# Nanobody design against the Streptomyces proteinase inhibitor SMPI

The target is SMPI, a proteinase inhibitor of family I36 from Streptomyces. All structures and binding outcomes here come from computation, not experiment.

Target sequence: MRKTFLAATLAATALVPATAPTSGAAPAAPQEPTAQEHSRSAPRSAPAGLAPCGAGQLCLWAKSDFTGARQVHELSTVDIESCVPLPAGHHAQALVNRTGRPVTTYQSAECAETGEFETYPGGGTWVPRSPYAVRAFKIWES

Starting nanobody: DVQLQASGGGSVQAGGSLRLSCVASQNISINAILGWYRQVPGSQRERVALILLDSTDYAGSVEGRFTISRDNAKNSIYLQMNNLKPEDSAVYYCRAGDDLDYWGQGTQVTVSS

The predicted pose of the binder on its target:
């Protein structure tokens, strides 16, 4: 059964979604445009556990000792000196700061300094157990 | 799929030393966080030592006695354990955080007084 519901590219080639058991329609479907694969302000989700934390990244873990759900924030995509709240209902208890910049973590989801907060250097600082649940952060220029 | 094979455990008297090894079946990213955890029956696994590039992190109970190291050419990480104490007795698990979270099967360390 042929369908015109194909992800059309600028190549104007109608991609026919093949039947599942037929490999003749090999998945050459370019499902997404190549533009903006990495959204500017969206944090990348990573599997739970001790996944890589590379240069330029701030890595956060939901539980102490770098366990539980992990978030990765790229210095290149985060608004500098702006409050970045963690998703609603989420927090972090451990982090690694490899951004090369100071990072302040906040107990407040609004980065209010009426709650707990702490600034960590950017040179690969390890925080295996935050003394408070982190709900937001800021990355500073210097 | 990466497999981690831990070895080097055994029985030793207090004050003794052991060297644990963990070999990965495939290359692991240079940016991976690698390390050792340990578990005593009835408890959760606890962090012992982690390494990322040249940076290391130790639990306070082992700092100054244990040393973690990495040999990229051999896809291996090591834990040198000196001045062992009975409270160090546990199953030791190596861990590698690449795109997925990998654990070794563990190696038993028993320290007698």
């Amino acid at each position: 059964m042929r369908k015109t519901f194909l992800a059309a590219t600028l190549a104007a080639t109608a991609l026919v979604p093949a039947t599942a058991p037929t490999s003749g329609a090999a998945p050459a479907a370019p499902q997404e445009p190549t533009a903006q694969e990495h959204s500017r302000s969206a944090p990348r989700s990573a599997p739970a556990g001790l996944a890589p934390c590379g240069a330029g990244q701030l890595c956060l873990w939901a539980k102490s000792d770098f366990t539980g759900a992990r978030q990765v924030h790229e210095l290149s995509t985060v608004d500098i000196e702006s409050c970045v709240p963690l998703p609603a209902g989420h927090h972090a208890q451990a982090l690694v700061n490899r951004t090369g910049r100071p990072v302040t973590t906040y107990q407040s989801a609004e980065c209010a300094e009426t709650g707990e907060f702490e600034t960590y250097p950017g040179g690969g600082t390890w925080v295996p157990r935050s003394p408070y649940a982190v709900r937001a952060f800021k990355i500073w220029e210097s | 799929d990466v497999q981690l094979q831990a070895s080097g455990g055994g029985s030793v008297q207090a004050g003794g030393s052991l060297r644990l090894s963990c070999v990965a079946s495939q290359n692991i990213s240079i940016n991976a966080i690698l390390g050792w955890y340990r578990q005593v029956p009835g408890s959760q696994r606890e962090r012992v030592a982690l390494i990322l590039l040249d940076s290391t992190d130790y639990a306070g109970s082992v700092e100054g006695r244990f040393t973690i190291s990495r040999d990229n050419a051999k896809n291996s990480i090591y834990l040198q354990m000196n001045n062992l104490k009975p409270e160090d007795s546990a199953v030791y698990y190596c861990r590698a955080g690449d795109d997925l979270d990998y654990w070794g099967q563990g190696t038993q360390v028993t320290v007698s007084s």

Numbering runs sequentially along each chain and follows no antibody scheme. The starting site spans the target's strand residues Trp61 and Trp126 and its loop residues Leu50, Asp65, Phe66 and Pro128. The nanobody's CDR2 gathers around Trp126, while its framework Arg47 forms a salt bridge with Asp65.

Each mutant is built on, and compared with, the current lead, which is initially the starting design.

## 1. Position 33

With tyrosine in place of the binder's Ile33, the modelled interaction gets weaker. This CDR1 isoleucine rests against the target's Leu50, Trp61 and Trp126. The mutant cannot be placed reliably, so its contacts are unknown, but a phenol ring may be too bulky for this hydrophobic spot.

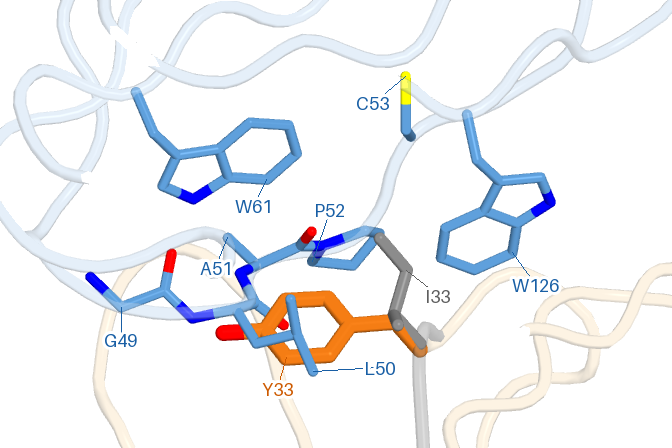
Tyrosine in place of Ile33 near the target's Leu50, Trp61 and Trp126, with the old side chain gray, the new one orange and target residues blue. Throughout, dashed lines are the polar contacts of just the one model drawn; some don't hold up in repeat predictions, and the text doesn't count them.

## 2. Positions 51 and 52

Tryptophan in place of Ile51 and serine in place of Leu52, both in the binder's CDR2, give a predicted loss. Leu52 lies against the target's Trp126, which Ile51 only grazes. No dependable pose emerges. Serine offers less nonpolar surface and tryptophan adds bulk, so either could be responsible.

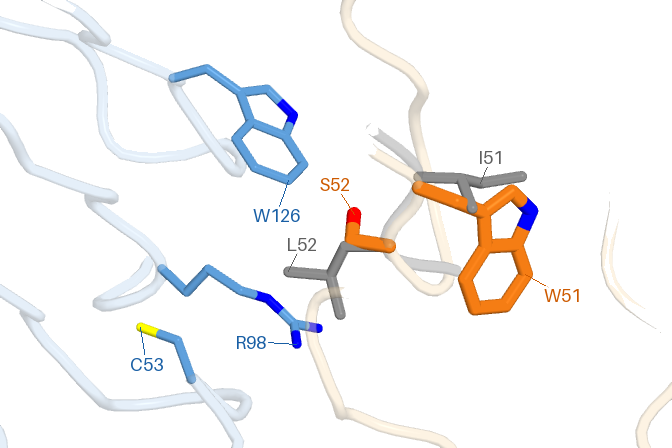
Tryptophan in place of Ile51 and serine in place of Leu52, with the target's Cys53, Arg98 and Trp126.

## 3. Positions 53, 95 and 99

The binder takes tyrosine in place of Leu53, methionine in place of Arg95 and tryptophan in place of Asp99, and predicted affinity is lower. Its Leu53 and Asp99 make only marginal contact, but Arg95, in CDR3, meets the target's Leu50 and hydrogen-bonds to the Phe66 backbone. Methionine cannot donate that bond, a plausible cost, though the pose is uncertain and no mutation is isolated.

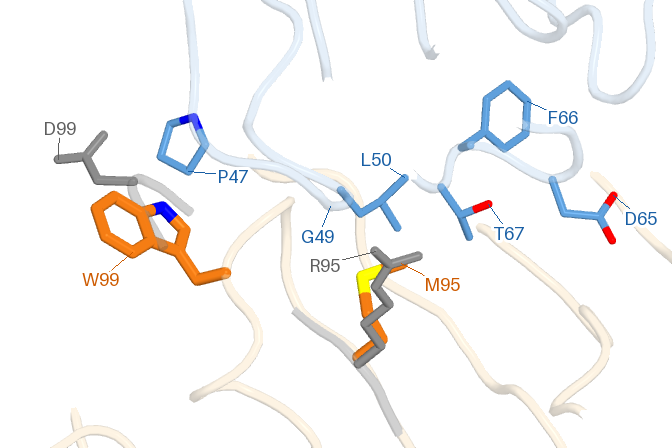
Tryptophan in place of Asp99 and methionine in place of Arg95, near the target's Pro47, Leu50 and Phe66.

## 4. Position 55

Asparagine in place of the binder's Ser55 brings a large predicted gain and becomes the current lead. Like serine, it sits against the target's Trp126, but it also hydrogen-bonds to the Gly124 backbone, probably thanks to its longer reach. The pose shifts: the binder's Asn31 and Leu53 settle against the target's Cys53 and Arg98 respectively, while Arg95 loses its bond to Phe66.

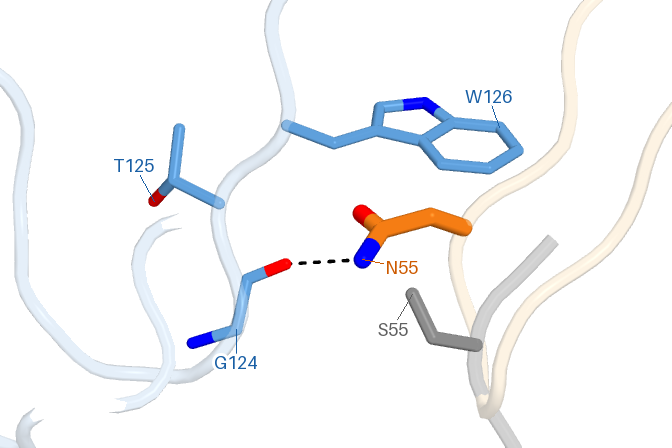
Asparagine in place of Ser55, beside the target's Gly124, Thr125 and Trp126.

## 5. Position 52

With arginine in place of the binder's Leu52, the modelled interaction gets much weaker. Leucine covers the target's Val96 and Trp126. Arginine keeps only the Trp126 contact and brings a positive charge close to the target's Arg98, which probably repels it. In the shifted pose, the binder's Asn31 also loses its hold on the target's Cys53 and Gly54, although Arg95 gains bonds to the backbone of Asp65 and Phe66.

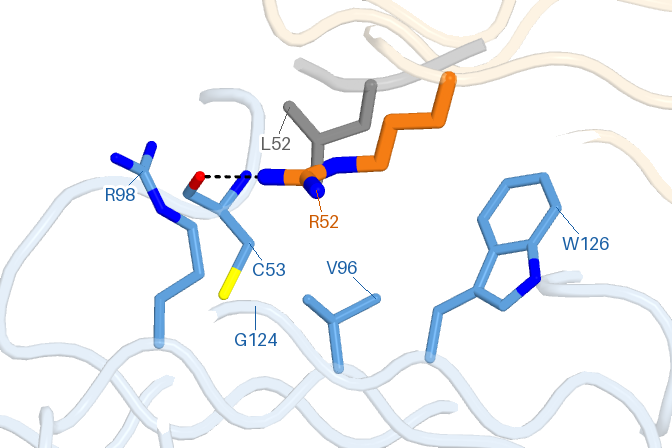
Arginine in place of Leu52, with the target's Val96, Arg98 and Trp126.

## 6. Positions 52 and 56

A binder with histidine in place of Leu52 and serine in place of Thr56 is less likely to bind, by the model. The pose moves, and histidine retains the target's Trp126 but not Val96. Either residue at position 56 merely brushes Trp126. Lost packing on Val96, as with arginine, is the likelier cause.

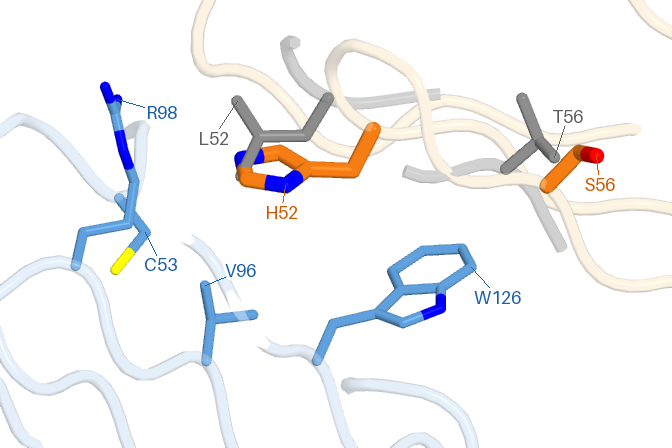
Histidine in place of Leu52 and serine in place of Thr56, near the target's Val96 and Trp126.

## 7. Positions 32, 52 and 97

Predicted affinity is higher when the binder has serine in place of Ala32, tyrosine in place of Leu52 and valine in place of Gly97. All three are carried forward. Tyrosine preserves leucine's packing on the target's Val96 and Trp126, extends it to Arg98, and hydrogen-bonds to Arg98 and the Cys53 backbone. A neutral ring with a hydroxyl seems suited to this partly polar patch.

The binder's Ser32 and Val97 make only light contact, and as the pose shifts its Asn31 bonds to the target's Gly49 backbone. Tyrosine shows the clearest new contacts, but the gain belongs to the combination.

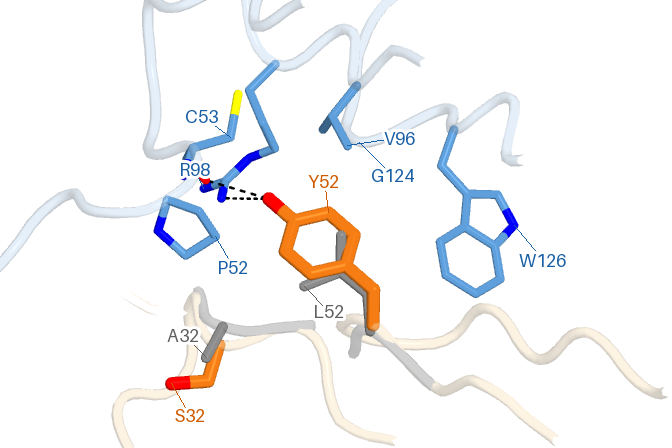
Tyrosine in place of Leu52 and serine in place of Ala32, with the target's Pro52, Cys53, Val96, Arg98 and Trp126.

## 8. Position 102

Valine in place of the binder's Tyr102 causes a large predicted loss. Neither residue at this CDR3 position touches the target consistently, so direct contacts do not explain it. The pose shifts, and the binder's Asn31 loses its hydrogen bonds to the target's Gly49 and Arg98, while Tyr52 also loses its bond to Arg98.

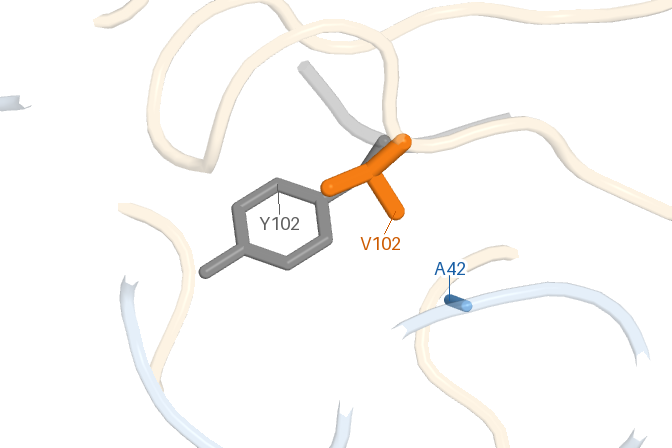
Valine in place of Tyr102, with the target's Ala42.

## 9. Position 31

The modelled interaction gets weaker with isoleucine in place of the binder's Asn31. Asparagine hydrogen-bonds to the target's Gly49 backbone and to Arg98. Isoleucine only skims Ala51, in a different pose. The missing amide probably matters in this lead.

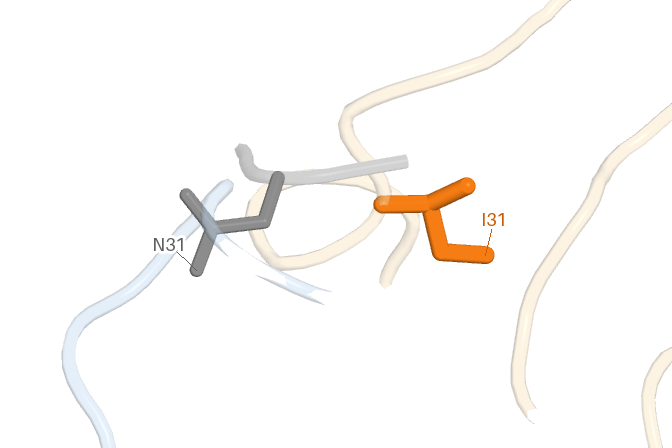
Isoleucine in place of Asn31, with no target residue near enough to be drawn.

## 10. Position 102

Lysine in place of the binder's Tyr102 lowers predicted affinity. Again, neither side chain makes lasting target contact, yet the pose moves. The binder's Asn31 loses its bond to the target's Gly49, and Arg95 its bonds to Asp65 and Phe66. Taken with the valine mutant, this suggests that Tyr102 supports the binder's own loop arrangement.

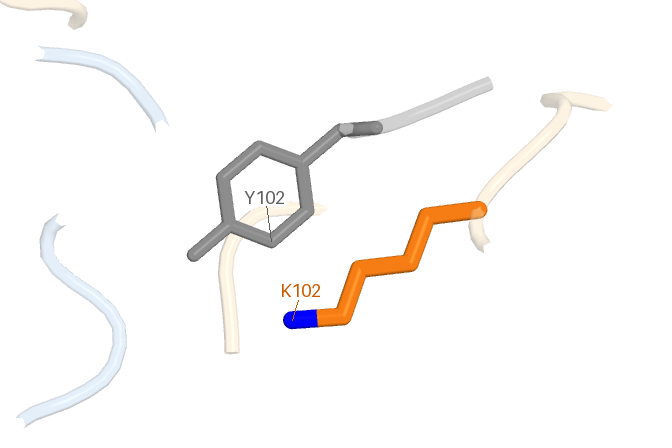
Lysine in place of Tyr102, with no target residue within drawing range.

## 11. Positions 31, 52 and 97

Given tyrosine in place of Asn31, phenylalanine in place of Tyr52 and asparagine in place of Val97, the binder is far less likely to bind, by the model. Its Tyr31 leans on the target's Arg98 without asparagine's hydrogen bonds. Phe52 keeps the ring packing but, lacking a hydroxyl, loses the bonds to Cys53 and Arg98.

The binder's Asn97 gains a bond to the target's Trp61, while Arg95 loses one to Thr67 as the pose shifts. The combined loss of polar contacts may outweigh that addition.

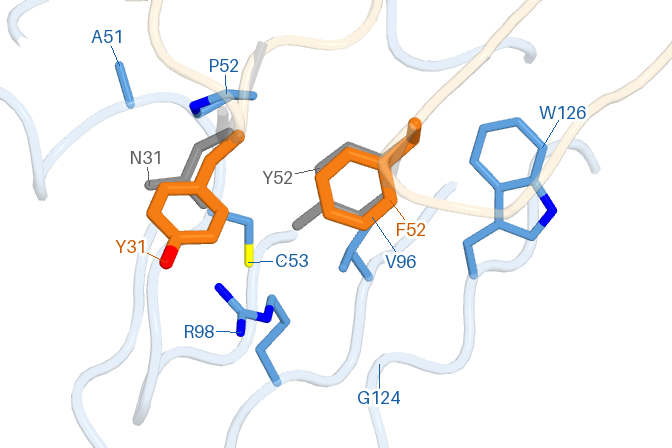
Tyrosine in place of Asn31 and phenylalanine in place of Tyr52, near the target's Cys53, Val96, Arg98 and Trp126.

## 12. Positions 53 and 100

With arginine in place of the binder's Leu53 and isoleucine in place of its Leu100, the modelled interaction gets stronger, making this the current lead. Where Leu53 lay against the target's Arg98, arginine hydrogen-bonds to the Gly123 backbone, despite the nearby like charge. Ile100 gives up leucine's contact with the target's His38.

The pose shifts, and the binder's Val2, Asn27 and Ser32 engage the target's Leu50, the latter two through its backbone. Asn31 loses its bonds to Gly49 and Arg98, and Tyr52 its bond to Cys53. The exchange appears favorable, but neither mutation can be credited alone.

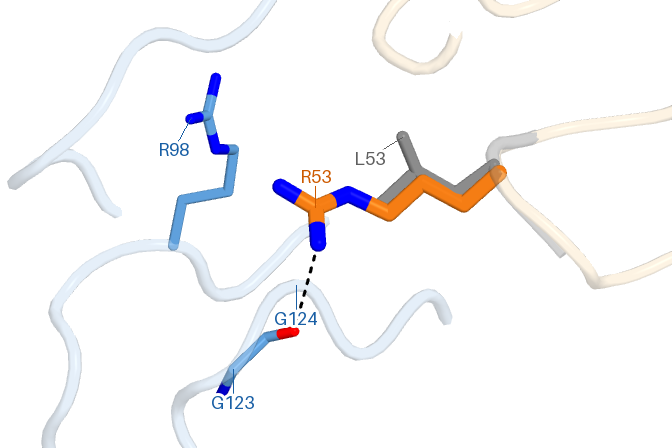
Arginine in place of Leu53, with the target's Arg98, Gly123 and Gly124.

## 13. Position 31

Tyrosine in place of the binder's Asn31 leaves predicted affinity about the same, and the current lead stays. Asparagine now only brushes the target, so there is little to lose. Tyrosine lies against the target's Arg98, and the binder's Arg53 is no longer close to that charge, but neither change yields a clear benefit.

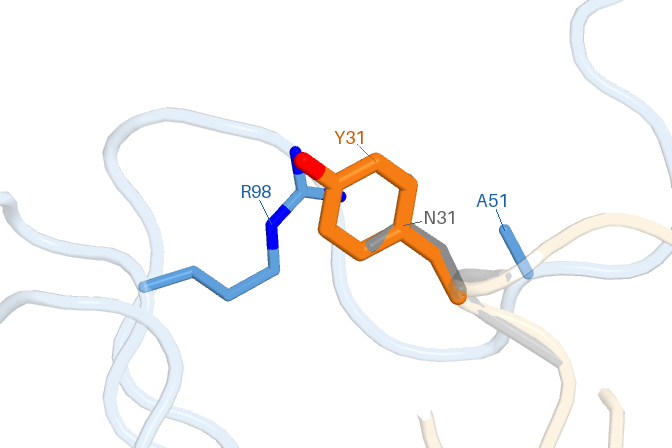
Tyrosine in place of Asn31, near the target's Ala51 and Arg98.

## 14. Positions 28, 33 and 56

A large predicted loss follows when the binder carries valine in place of Ile28, leucine in place of Ile33 and valine in place of Thr56. Its Ile28 and Thr56 are peripheral, whereas Ile33 nestles against the target's Pro52, Trp61 and Phe66. Without a trustworthy pose the cause is uncertain, but this and the earlier tyrosine mutant suggest that isoleucine's shape matters.

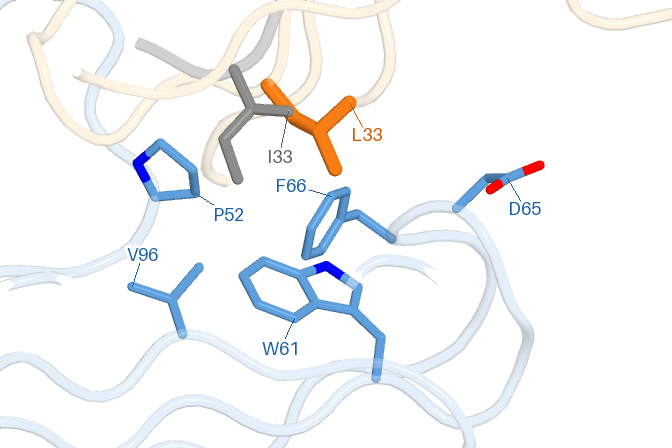
Leucine in place of Ile33, with the target's Pro52, Trp61 and Phe66.

## 15. Positions 95 and 99

Predicted affinity is much lower with isoleucine in place of the binder's Arg95 and glutamate in place of its Asp99. Arg95 hydrogen-bonds to the target's Thr67 and the backbone of Asp65 and Phe66, while Asp99 forms a salt bridge with Arg70. The mutant has no reliable placement. Glutamate keeps the charge, whereas isoleucine cannot make arginine's bonds, so position 95 is the stronger suspect.

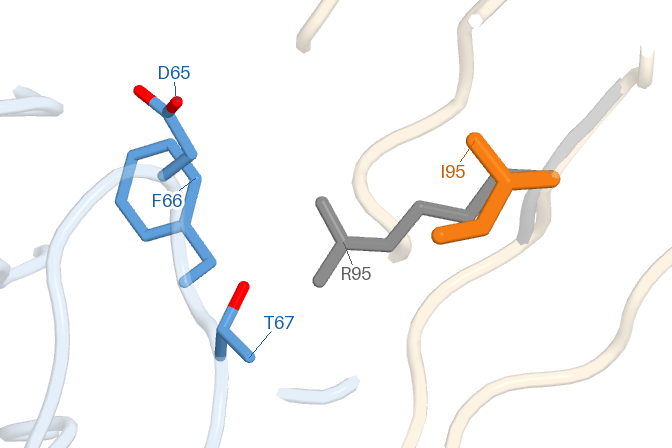
Isoleucine in place of Arg95, beside the target's Asp65, Phe66 and Thr67.

## 16. Positions 27, 52 and 53

Aspartate in place of Asn27, phenylalanine in place of Tyr52 and isoleucine in place of Arg53 make the binder less likely to bind, by the model. Its Asp27 keeps the backbone bond to the target's Leu50, and Phe52 still covers Val96 and Trp126 while adding Arg98. Ile53 removes the like charge near Arg98 but also the bond to Gly123, which may be the more important of the two.

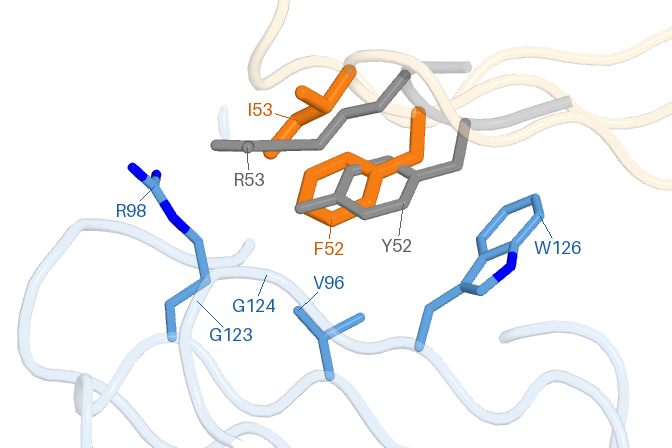
Phenylalanine in place of Tyr52 and isoleucine in place of Arg53, with the target's Val96, Arg98, Gly123 and Trp126.

## The best design

The best design is mutant 12, which carries Ser32, Tyr52, Arg53, Asn55, Val97 and Ile100. Its predicted binding is far stronger than the starting design's, and its interface is modelled with confidence.

Final nanobody: DVQLQASGGGSVQAGGSLRLSCVASQNISINSILGWYRQVPGSQRERVALIYRDNTDYAGSVEGRFTISRDNAKNSIYLQMNNLKPEDSAVYYCRAVDDIDYWGQGTQVTVSS

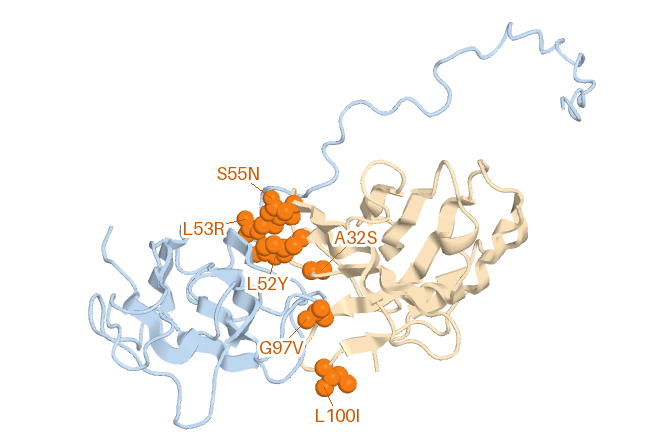
The final complex, with the target pale blue, the binder pale orange and side chains that differ from the start as orange spheres.

## What this target wants

The predictions favor hydrophobic cover for the target's aromatic residues. The binder's Ile33 and Val97 meet Pro52, Trp61 and Phe66, while its Leu50, Tyr52, Asn55 and Asp57 surround Trp126. Position 52 does best with a neutral side chain that also reaches the target's Val96. Asparagine at 55 is the only isolated improvement, although its bond to Gly124 is absent from the final model.

They also favor hydrogen bonds to the target's backbone: from the binder's Arg95 to Asp65 and Phe66, Arg53 to Gly123, and Asn27 and Ser32 to Leu50. Salt bridges join the binder's Arg47, Asp57 and Asp99 to the target's Asp65, Arg129 and Arg70 respectively, though none is tested alone.

The predictions argue against arginine at binder position 52 and against replacing Ile33 or Tyr102, and, on evidence from combined mutations, against a nonpolar residue at 95. Other preferences depend on the setting: a positive charge near the target's Arg98 is tolerated at position 53, and Asn31 seems to matter only while the pose lets it form hydrogen bonds.